Nanobody variants against a Chloroflexota acylphosphatase

Target, acylphosphatase from Chloroflexota: MKQVRVKVLLEGRVQGVSMRYYTQRQASEVGVGGFVRNLSDGRVEAVFEGPQDKVDAMLEWCKTGAPSARIDSIALRYEEPEGRFTGFNVRY

Starting nanobody, numbered sequentially like the target: QVQLQESGGGLVQAGGSLRLSCAASGRTDSIAAMGWFRQAPGKEREFVAAIILLLGTTKYVDSVKGRFTISRDNSKNTVYLEMNSLKPEDTAVYYCGARNSSEGPLTGASDYDYWGQGTQVTVSS

This is the structural model for those sequences.
Amino acid sequence: MKQVRVKVLLEGRVQGVSMRYYTQRQASEVGVGGFVRNLSDGRVEAVFEGPQDKVDAMLEWCKTGAPSARIDSIALRYEEPEGRFTGFNVRY
Amino acid sequence: QVQLQESGGGLVQAGGSLRLSCAASGRTDSIAAMGWFRQAPGKEREFVAAIILLLGTTKYVDSVKGRFTISRDNSKNTVYLEMNSLKPEDTAVYYCGARNSSEGPLTGASDYDYWGQGTQVTVSS
Repeated sequence: MKQVRVKVLLEGRVQGVSMRYYTQRQASEVGVGGFVRNLSDGRVEAVFEGPQDKVDAMLEWCKTGAPSARIDSIALRYEEPEGRFTGFNVRY
Repeated sequence: QVQLQESGGGLVQAGGSLRLSCAASGRTDSIAAMGWFRQAPGKEREFVAAIILLLGTTKYVDSVKGRFTISRDNSKNTVYLEMNSLKPEDTAVYYCGARNSSEGPLTGASDYDYWGQGTQVTVSS
């Protein structure tokens, strides 16, 4: 079972557009663990962890994001899976 | 670990074409971007082209724009460099690199975590 962990940084009109809600909903439907949070510099950070095909689906979703979002930039960093998430949560 | 294997180099006359391939194996699910660099004798390794594998976003050095095209296969484990209108100054060893992050510029060799052994491209006049 191939597990992948990726940190994603989203830039654009990504705060104040329900991005965290839609990310949590999408991650739960797809079946990945992790979290999403707003950063003080206006970016959104998410971490997705799970089977490679499901994490890839979340990354594809991030190109569009929430209905009212405008995604100008996506940065990725793959990290070692930790296996500690019990779902997908919003963090503050 | 990730292993990279280049192929497709060779000797070609000016104006000719070559297609380089770089196949990644191992933990390829941790690669965010791949790129091509080249090194002529006595010079430092120079950025040529890179691609962000999931997004398909590309970057080229100005001297190859319009002549070279970087692309990826459907599996995203192999990238290609289609080189057209080759010039003697394109002569170099071409290296494939891979990195686990797409953060920051794709042009810096020091940000690539894995390297192939290189393939020689020689363009004769």

All structures and binding outcomes here are computational predictions, and none was measured.

1. N100G/S101R/S102Y/E103Q lowered predicted affinity sharply relative to the starting design, and the variant could not be placed reliably on the target. The original CDR3 residues had run along a target strand: N100 and S102 made backbone hydrogen bonds with target Y78 and L76, S101 lay against R77, and E103 formed a salt bridge with R77. Removing that acid while adding a positive charge nearby may have disrupted the pairing.

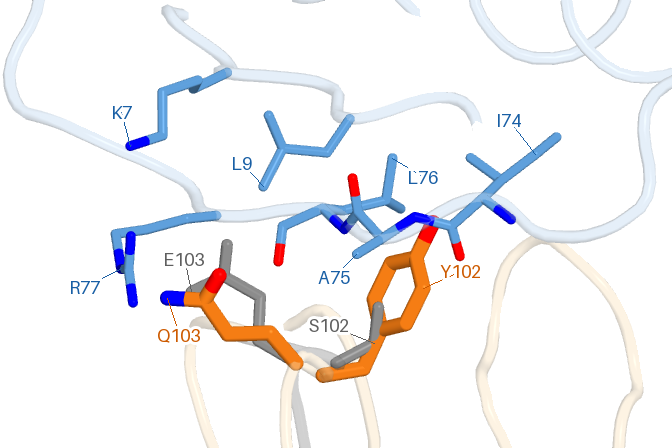
S102Y/E103Q laid onto the earlier pose near target L9, L76 and R77, with old side chains gray, new ones orange and target residues blue. Throughout, dashed lines are the polar contacts of just the one model drawn; the discussion ignores those that don't recur across predictions.

2. With S102T/E103Y, predicted affinity rose. T102 kept the hydrogen bonds to the target L76 backbone and added packing against that residue. Y103 gave up the salt bridge but lay against target L9, A75, L76 and R77 and hydrogen-bonded to the K7 backbone. The broader contact may have outweighed the loss of the salt bridge and of binder S101's hydrogen bond to L76. This became the working design.

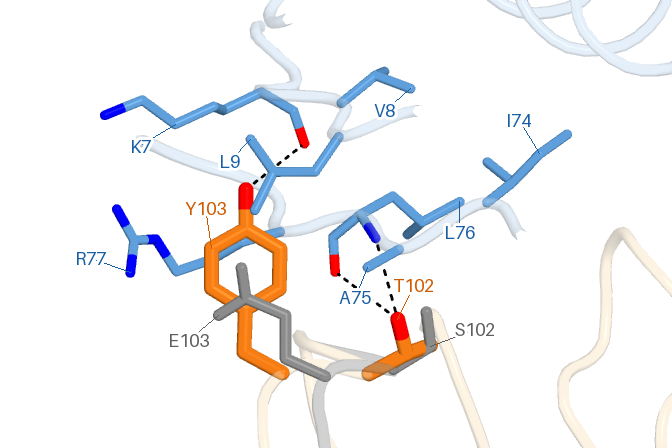
S102T/E103Y with target K7, L9, A75, L76 and R77.

3. S30N/A32T/L55Q/S101L was predicted to be very damaging, left no dependable model of the complex and was dropped. Binder S30 and A32 had rested on target Y78, L55 on K63 and I74, and S101 on R77. A polar glutamine may have been a poor partner for I74, though any of the mutations could have contributed.

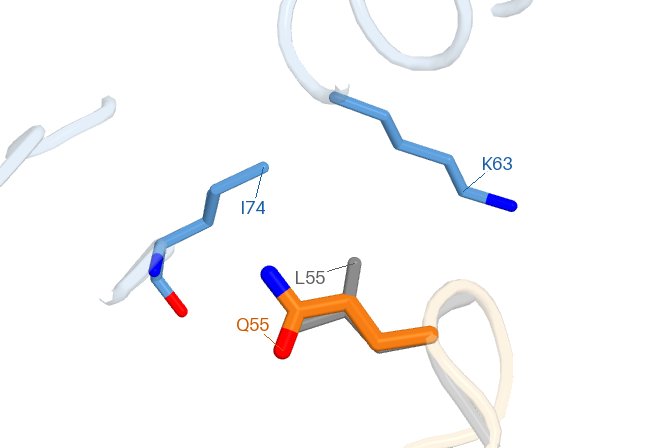
L55Q laid onto the earlier pose beside target K63 and I74.

4. Y103R alone sent computed binding far down, and the binding mode became uncertain. It removed the ring that had covered target L9 and the hydrogen bond to the K7 backbone. It also put a positive charge where target K7 and R77 lay close by, so repulsion was a plausible cause. Y103 stayed.

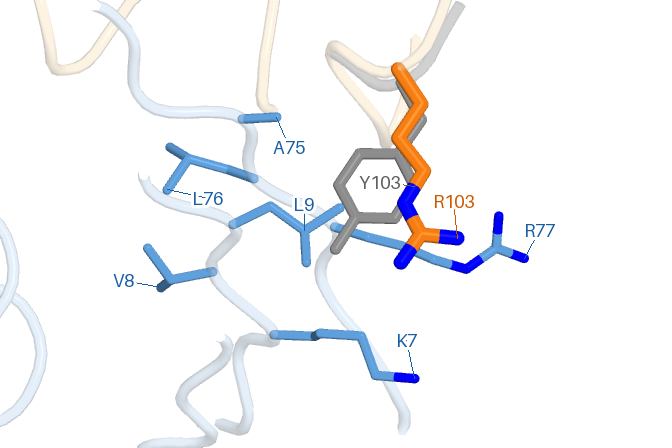
Y103R with target K7, L9 and R77.

5. Predicted affinity was much lower for S101T/T102V/Y103F, which gave no reliable complex and was set aside. Binder S101, which had lain against target R77, gained a methyl group, while positions 102 and 103 kept roughly their shapes but lost their hydroxyls. Those groups may have been needed for hydrogen bonds to the target backbone at L76 and K7.

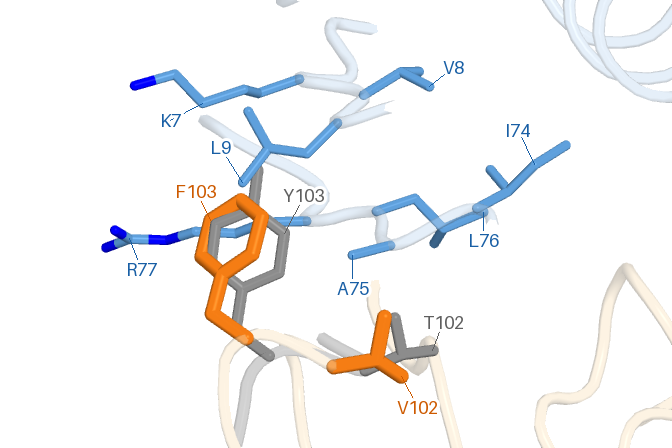
T102V/Y103F with target K7, L9, L76 and R77.

6. For R27Q/A32L/S101E, predicted affinity fell steeply, and the nanobody had no trustworthy placement. Binder R27 had no stable contact in the working design, whereas A32 sat against target Y78 and S101 against R77. Larger side chains may have crowded those sites, even though glutamate might have seemed a natural match for R77. The working design was unchanged.

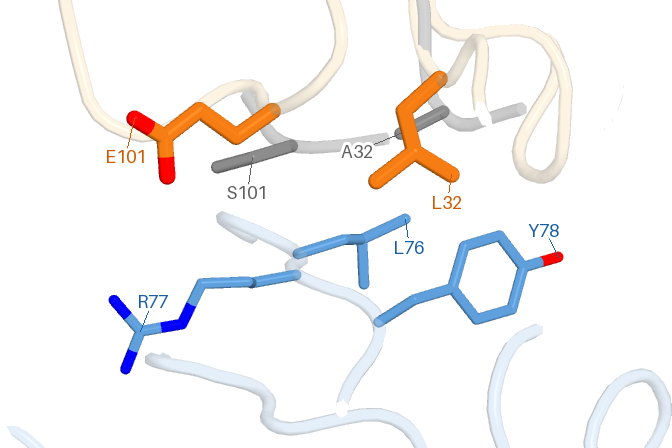
A32L/S101E with target L76, R77 and Y78.

7. L54Y/L55F/Y103E was predicted to be advantageous. In CDR2, L54 had contacted L59 and K63 on a target helix. Y54 instead packed on D56 and L59 and hydrogen-bonded to E60 and the D56 backbone, while F55 retained target K63 and I74 and reached L76. The return to E103 traded the tyrosine's broad contact for the R77 salt bridge, still touching L9. Binder S101 regained its hydrogen bond to target L76, although D29 and S30 lost packing on Q52 and Y78. The aromatic pair plausibly filled the space between helix and strand better, but its share was not isolated. All three mutations were carried forward.

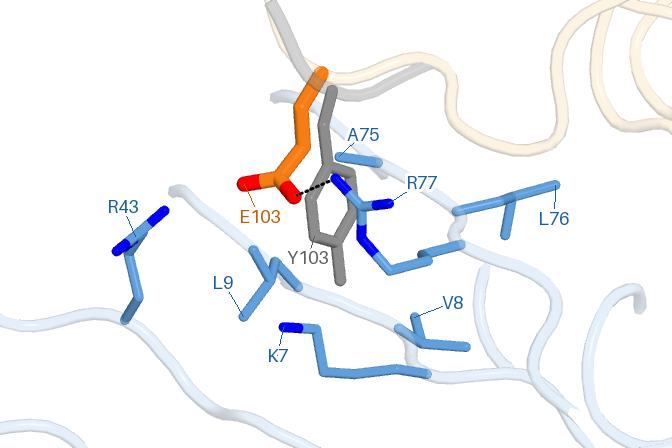
Y103E with target K7, L9 and R77.

8. Computed binding went down heavily with Y54A/S101F/T102V. A54 only grazed target L59 and L76, having lost the tyrosine's hydrogen bonds to the helix. F101 still lay on target R77 but no longer hydrogen-bonded to it or to L76, and V102 kept backbone pairing with L76 without the additional hydrogen bond. Binder D29 and E103 also lost their salt bridges to K2 and R77. Nonpolar contact apparently could not replace these polar links, and the variant was discarded.

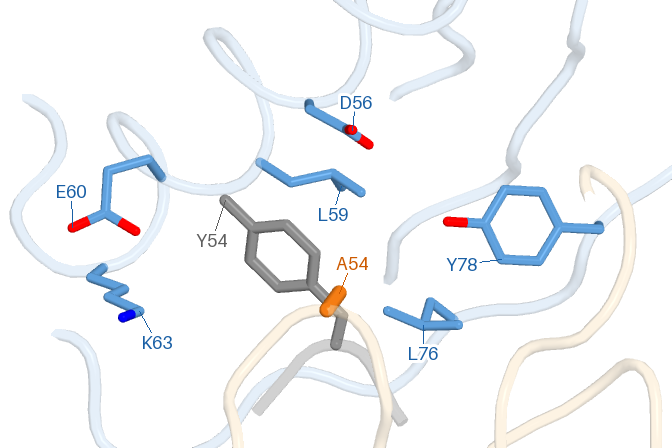
Y54A with target D56, L59, E60 and L76.

9. D29Y/A32Y/F55V/N100D gave a far lower predicted affinity and an unresolved binding mode, so it was not kept. The mutations removed binder D29's salt bridge with target K2, put a large ring where A32 met Y78, and shrank the side chain spanning K63, I74 and L76. D100 also added an acid near target E79 and E80. Crowding, lost packing and repulsion were all possible.

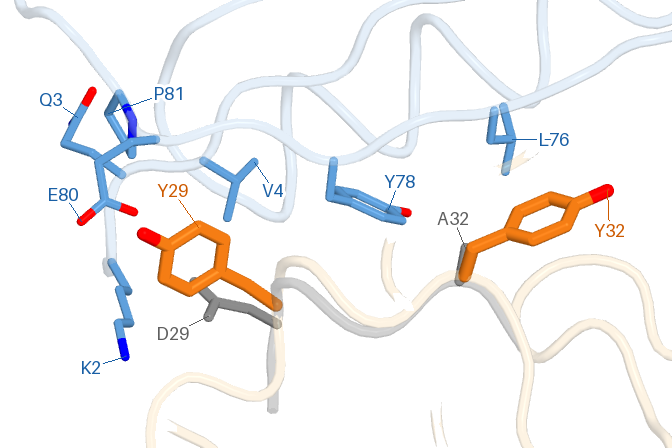
D29Y/A32Y laid onto the earlier pose near target K2, V4 and Y78.

10. Predicted affinity fell a long way with R27H/Y54F/F55Q/E103R, and no convincing complex emerged. Binder R27 had been paired with target E80. F54 lacked the hydroxyl available for hydrogen bonding to the target helix, and Q55 replaced the ring against I74 and L76. R103 reversed the charge facing target R77, a likely liability given variant 4. None of these was retained.

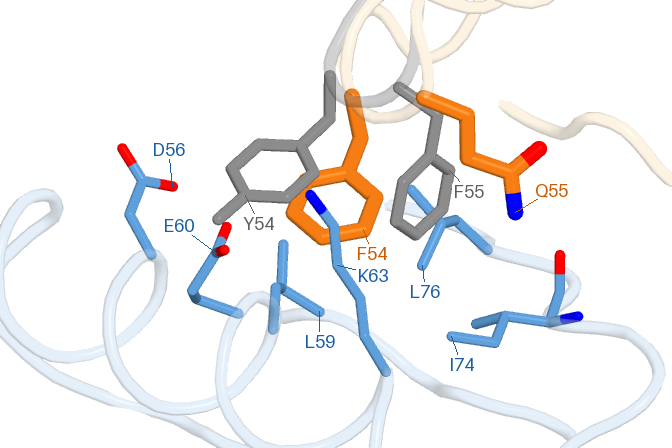
Y54F/F55Q laid onto the earlier pose near target D56, E60, I74 and L76.

11. R27S/S30G was predicted to be tolerated, leaving computed binding about level. S27 lost the salt bridge to target E80, and G30 only brushed Y78, as the serine had. The salt bridge from position 27 therefore seemed dispensable, as exposed ion pairs often are. The working design kept R27 and S30.

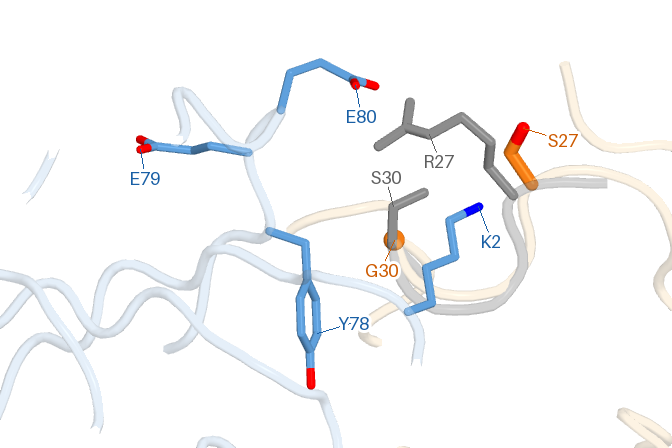
R27S/S30G with target K2, Y78 and E80.

12. With F55L/S101T/T102S/G108R, predicted affinity was much lower. L55 kept target I74 and L76 but lost K63, and T101 lost the hydrogen bond to R77. S102 preserved the bonds to L76, and binder position 108 had no lasting contact before or after. Elsewhere, binder D29 lost its salt bridge to K2 and E103 its packing on L9. Several small losses may have added up, though they did not clearly explain so large a fall. The variant was dropped.

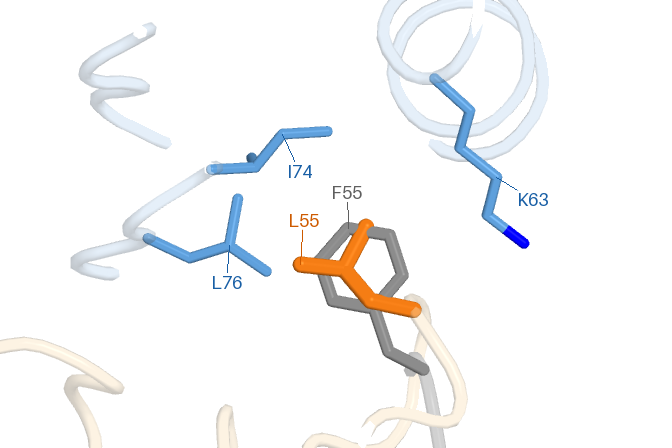
F55L with target K63, I74 and L76.

13. The single mutation D29P raised predicted affinity. This CDR1 position gave up its packing and salt bridge with target K2 and settled against Y78 and E79. Proline restricts the backbone, so it may have held the loop in a suitable shape as well as supplying a nonpolar surface. P29 entered the working design.

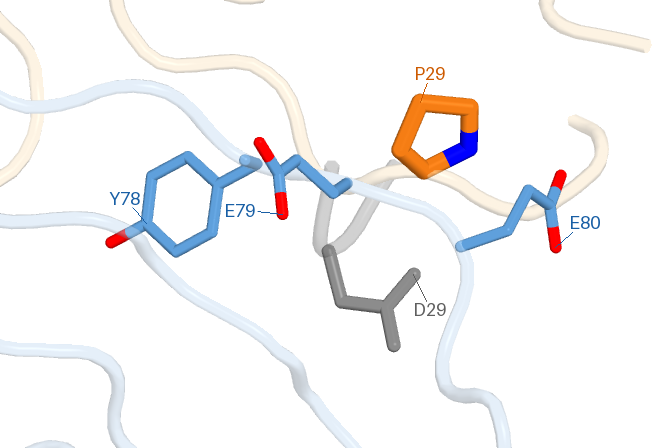
D29P with target Y78, E79 and E80, the old binder laid onto the new pose.

14. Computed binding went down with N100R. Like the asparagine, R100 made a backbone hydrogen bond with target Y78, and its long side chain found no partner. The unchanged contacts did not explain the decline, and N100 was kept.

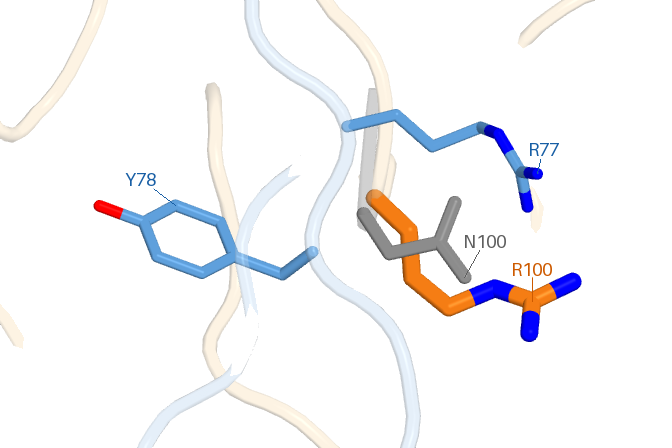
N100R with target R77 and Y78.

15. Predicted affinity was higher with S30I/I31F/N100R/S101T. I30 exchanged a hydrogen bond to target K2 for packing across K2, V4 and Y78, while F31, like the isoleucine, hardly met Y78. R100 kept its backbone bond and this time also lay along target Y78 and E79 and formed a salt bridge with E80. T101 stayed against R77, its hydrogen bond now going to the L76 backbone. Since N100R alone had lowered predicted affinity, the neighboring mutations may have helped the arginine reach its partners. This became the working design.

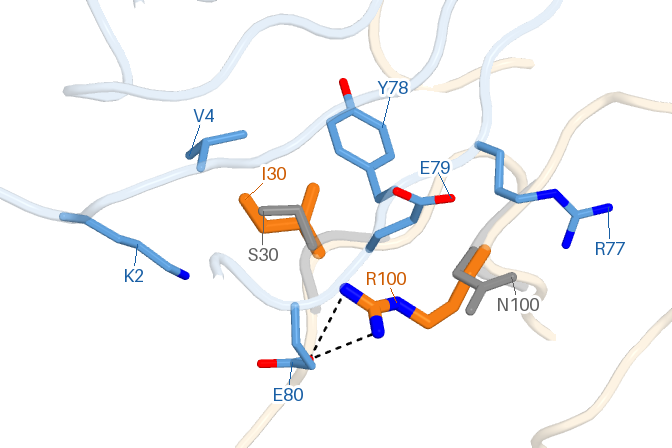
S30I/N100R with target K2, V4, Y78, E79 and E80.

16. I30W/F55V/R100F/T102W was predicted to be severely damaging, and the model no longer settled on a binding mode. Tryptophan may have been too large both where I30 met target V4 and Y78 and where T102 paired with L76. F100 could not form the salt bridge to target E80, and V55 offered less surface to I74 and L76. The variant was not kept.

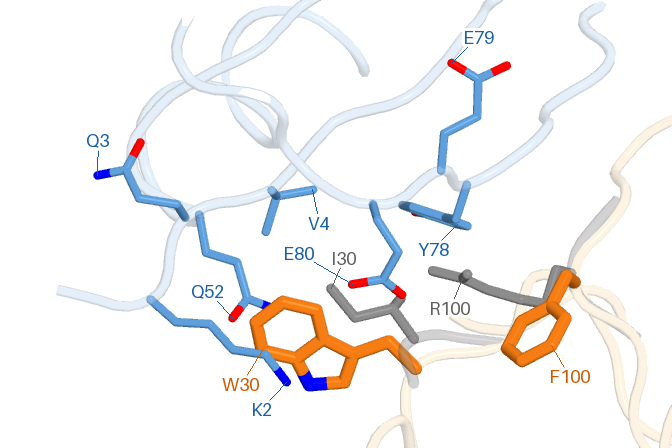
I30W/R100F laid onto the earlier pose near target K2, V4, Y78 and E80.

17. F31P/A32P/F55Y/E103I brought a large fall in predicted affinity, with no credible placement on the target. Consecutive prolines may have distorted CDR1 where A32 rested on target Y78. Y55 added a hydroxyl at the largely nonpolar site by I74 and L76, and I103 removed the charge paired with R77. Their effects could not be separated, and the working design stood.

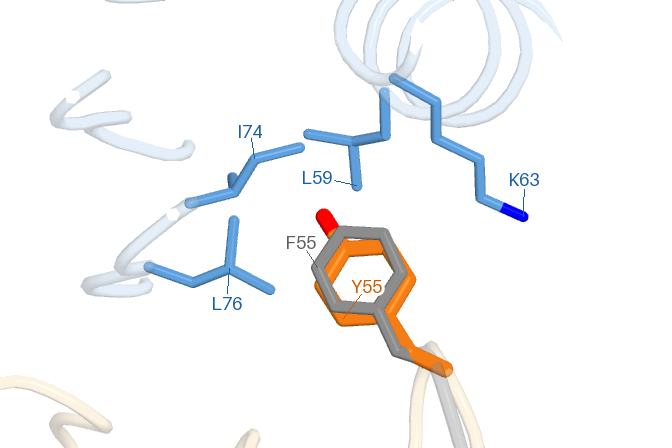
F55Y laid onto the earlier pose near target K63, I74 and L76.

18. Under I30T/R100K/T101I, predicted affinity fell. T30 kept target Y78 but lost K2 and V4. K100 retained only the backbone bond to Y78, suggesting that positive charge alone did not secure the E80 salt bridge. I101 lay on R77 without hydrogen-bonding to L76. Binder E103 switched its salt bridge from target R77 to R43 and touched A75, which evidently did not compensate. These mutations were not adopted.

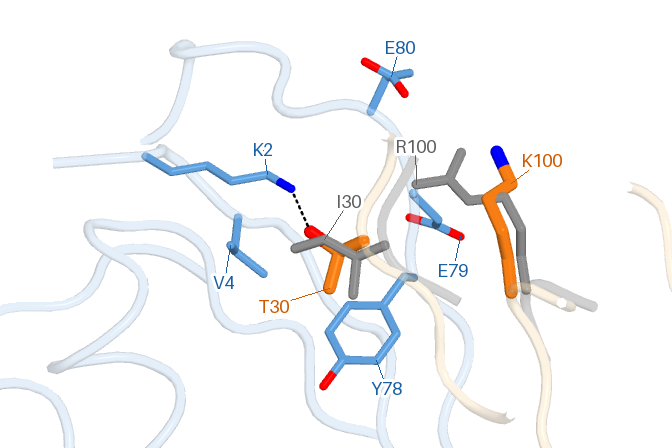
I30T/R100K with target K2, V4, Y78 and E80.

The best design was variant 15, which carried D29P/S30I/I31F/L54Y/L55F/N100R/S101T/S102T. Its interface was confidently modelled, and its predicted affinity was far higher than that of the starting nanobody.

Final sequence: QVQLQESGGGLVQAGGSLRLSCAASGRTPIFAAMGWFRQAPGKEREFVAAIILYFGTTKYVDSVKGRFTISRDNSKNTVYLEMNSLKPEDTAVYYCGARRTTEGPLTGASDYDYWGQGTQVTVSS

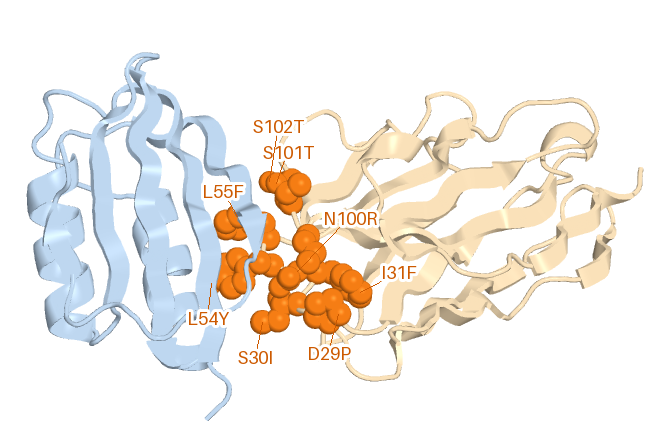
The whole final complex, with the target pale blue, the binder pale orange and side chains that differ from the start as orange spheres.

The predictions favored a binder whose CDR3 paired with the target strand from L76 to Y78, through the backbone at positions 100 and 102. Small hydroxyl-bearing side chains suited binder positions 101 and 102, ending with threonine at both. At 103, glutamate paired with target R77, and tyrosine offered an alternative through packing and a hydrogen bond. Arginine at 100 reached target E80, but was favored only together with changes at 30, 31 and 101.

On either side of that strand contact, the predictions favored close packing. In CDR2, this meant tyrosine at 54 against target D56, L59 and E60, and phenylalanine at 55 against K63, I74 and L76. In CDR1, it meant proline at 29, isoleucine at 30 over target K2, V4 and Y78, and a small alanine at 32 against Y78. Salt bridges from binder positions 27 and 29 appeared expendable.

The clearest thing to avoid was arginine at binder position 103, near target K7 and R77. The predictions also disfavored bulky or purely nonpolar residues at 101 and 102, larger residues at 32, and smaller or more polar replacements for F55, although these were only ever tried alongside other mutations.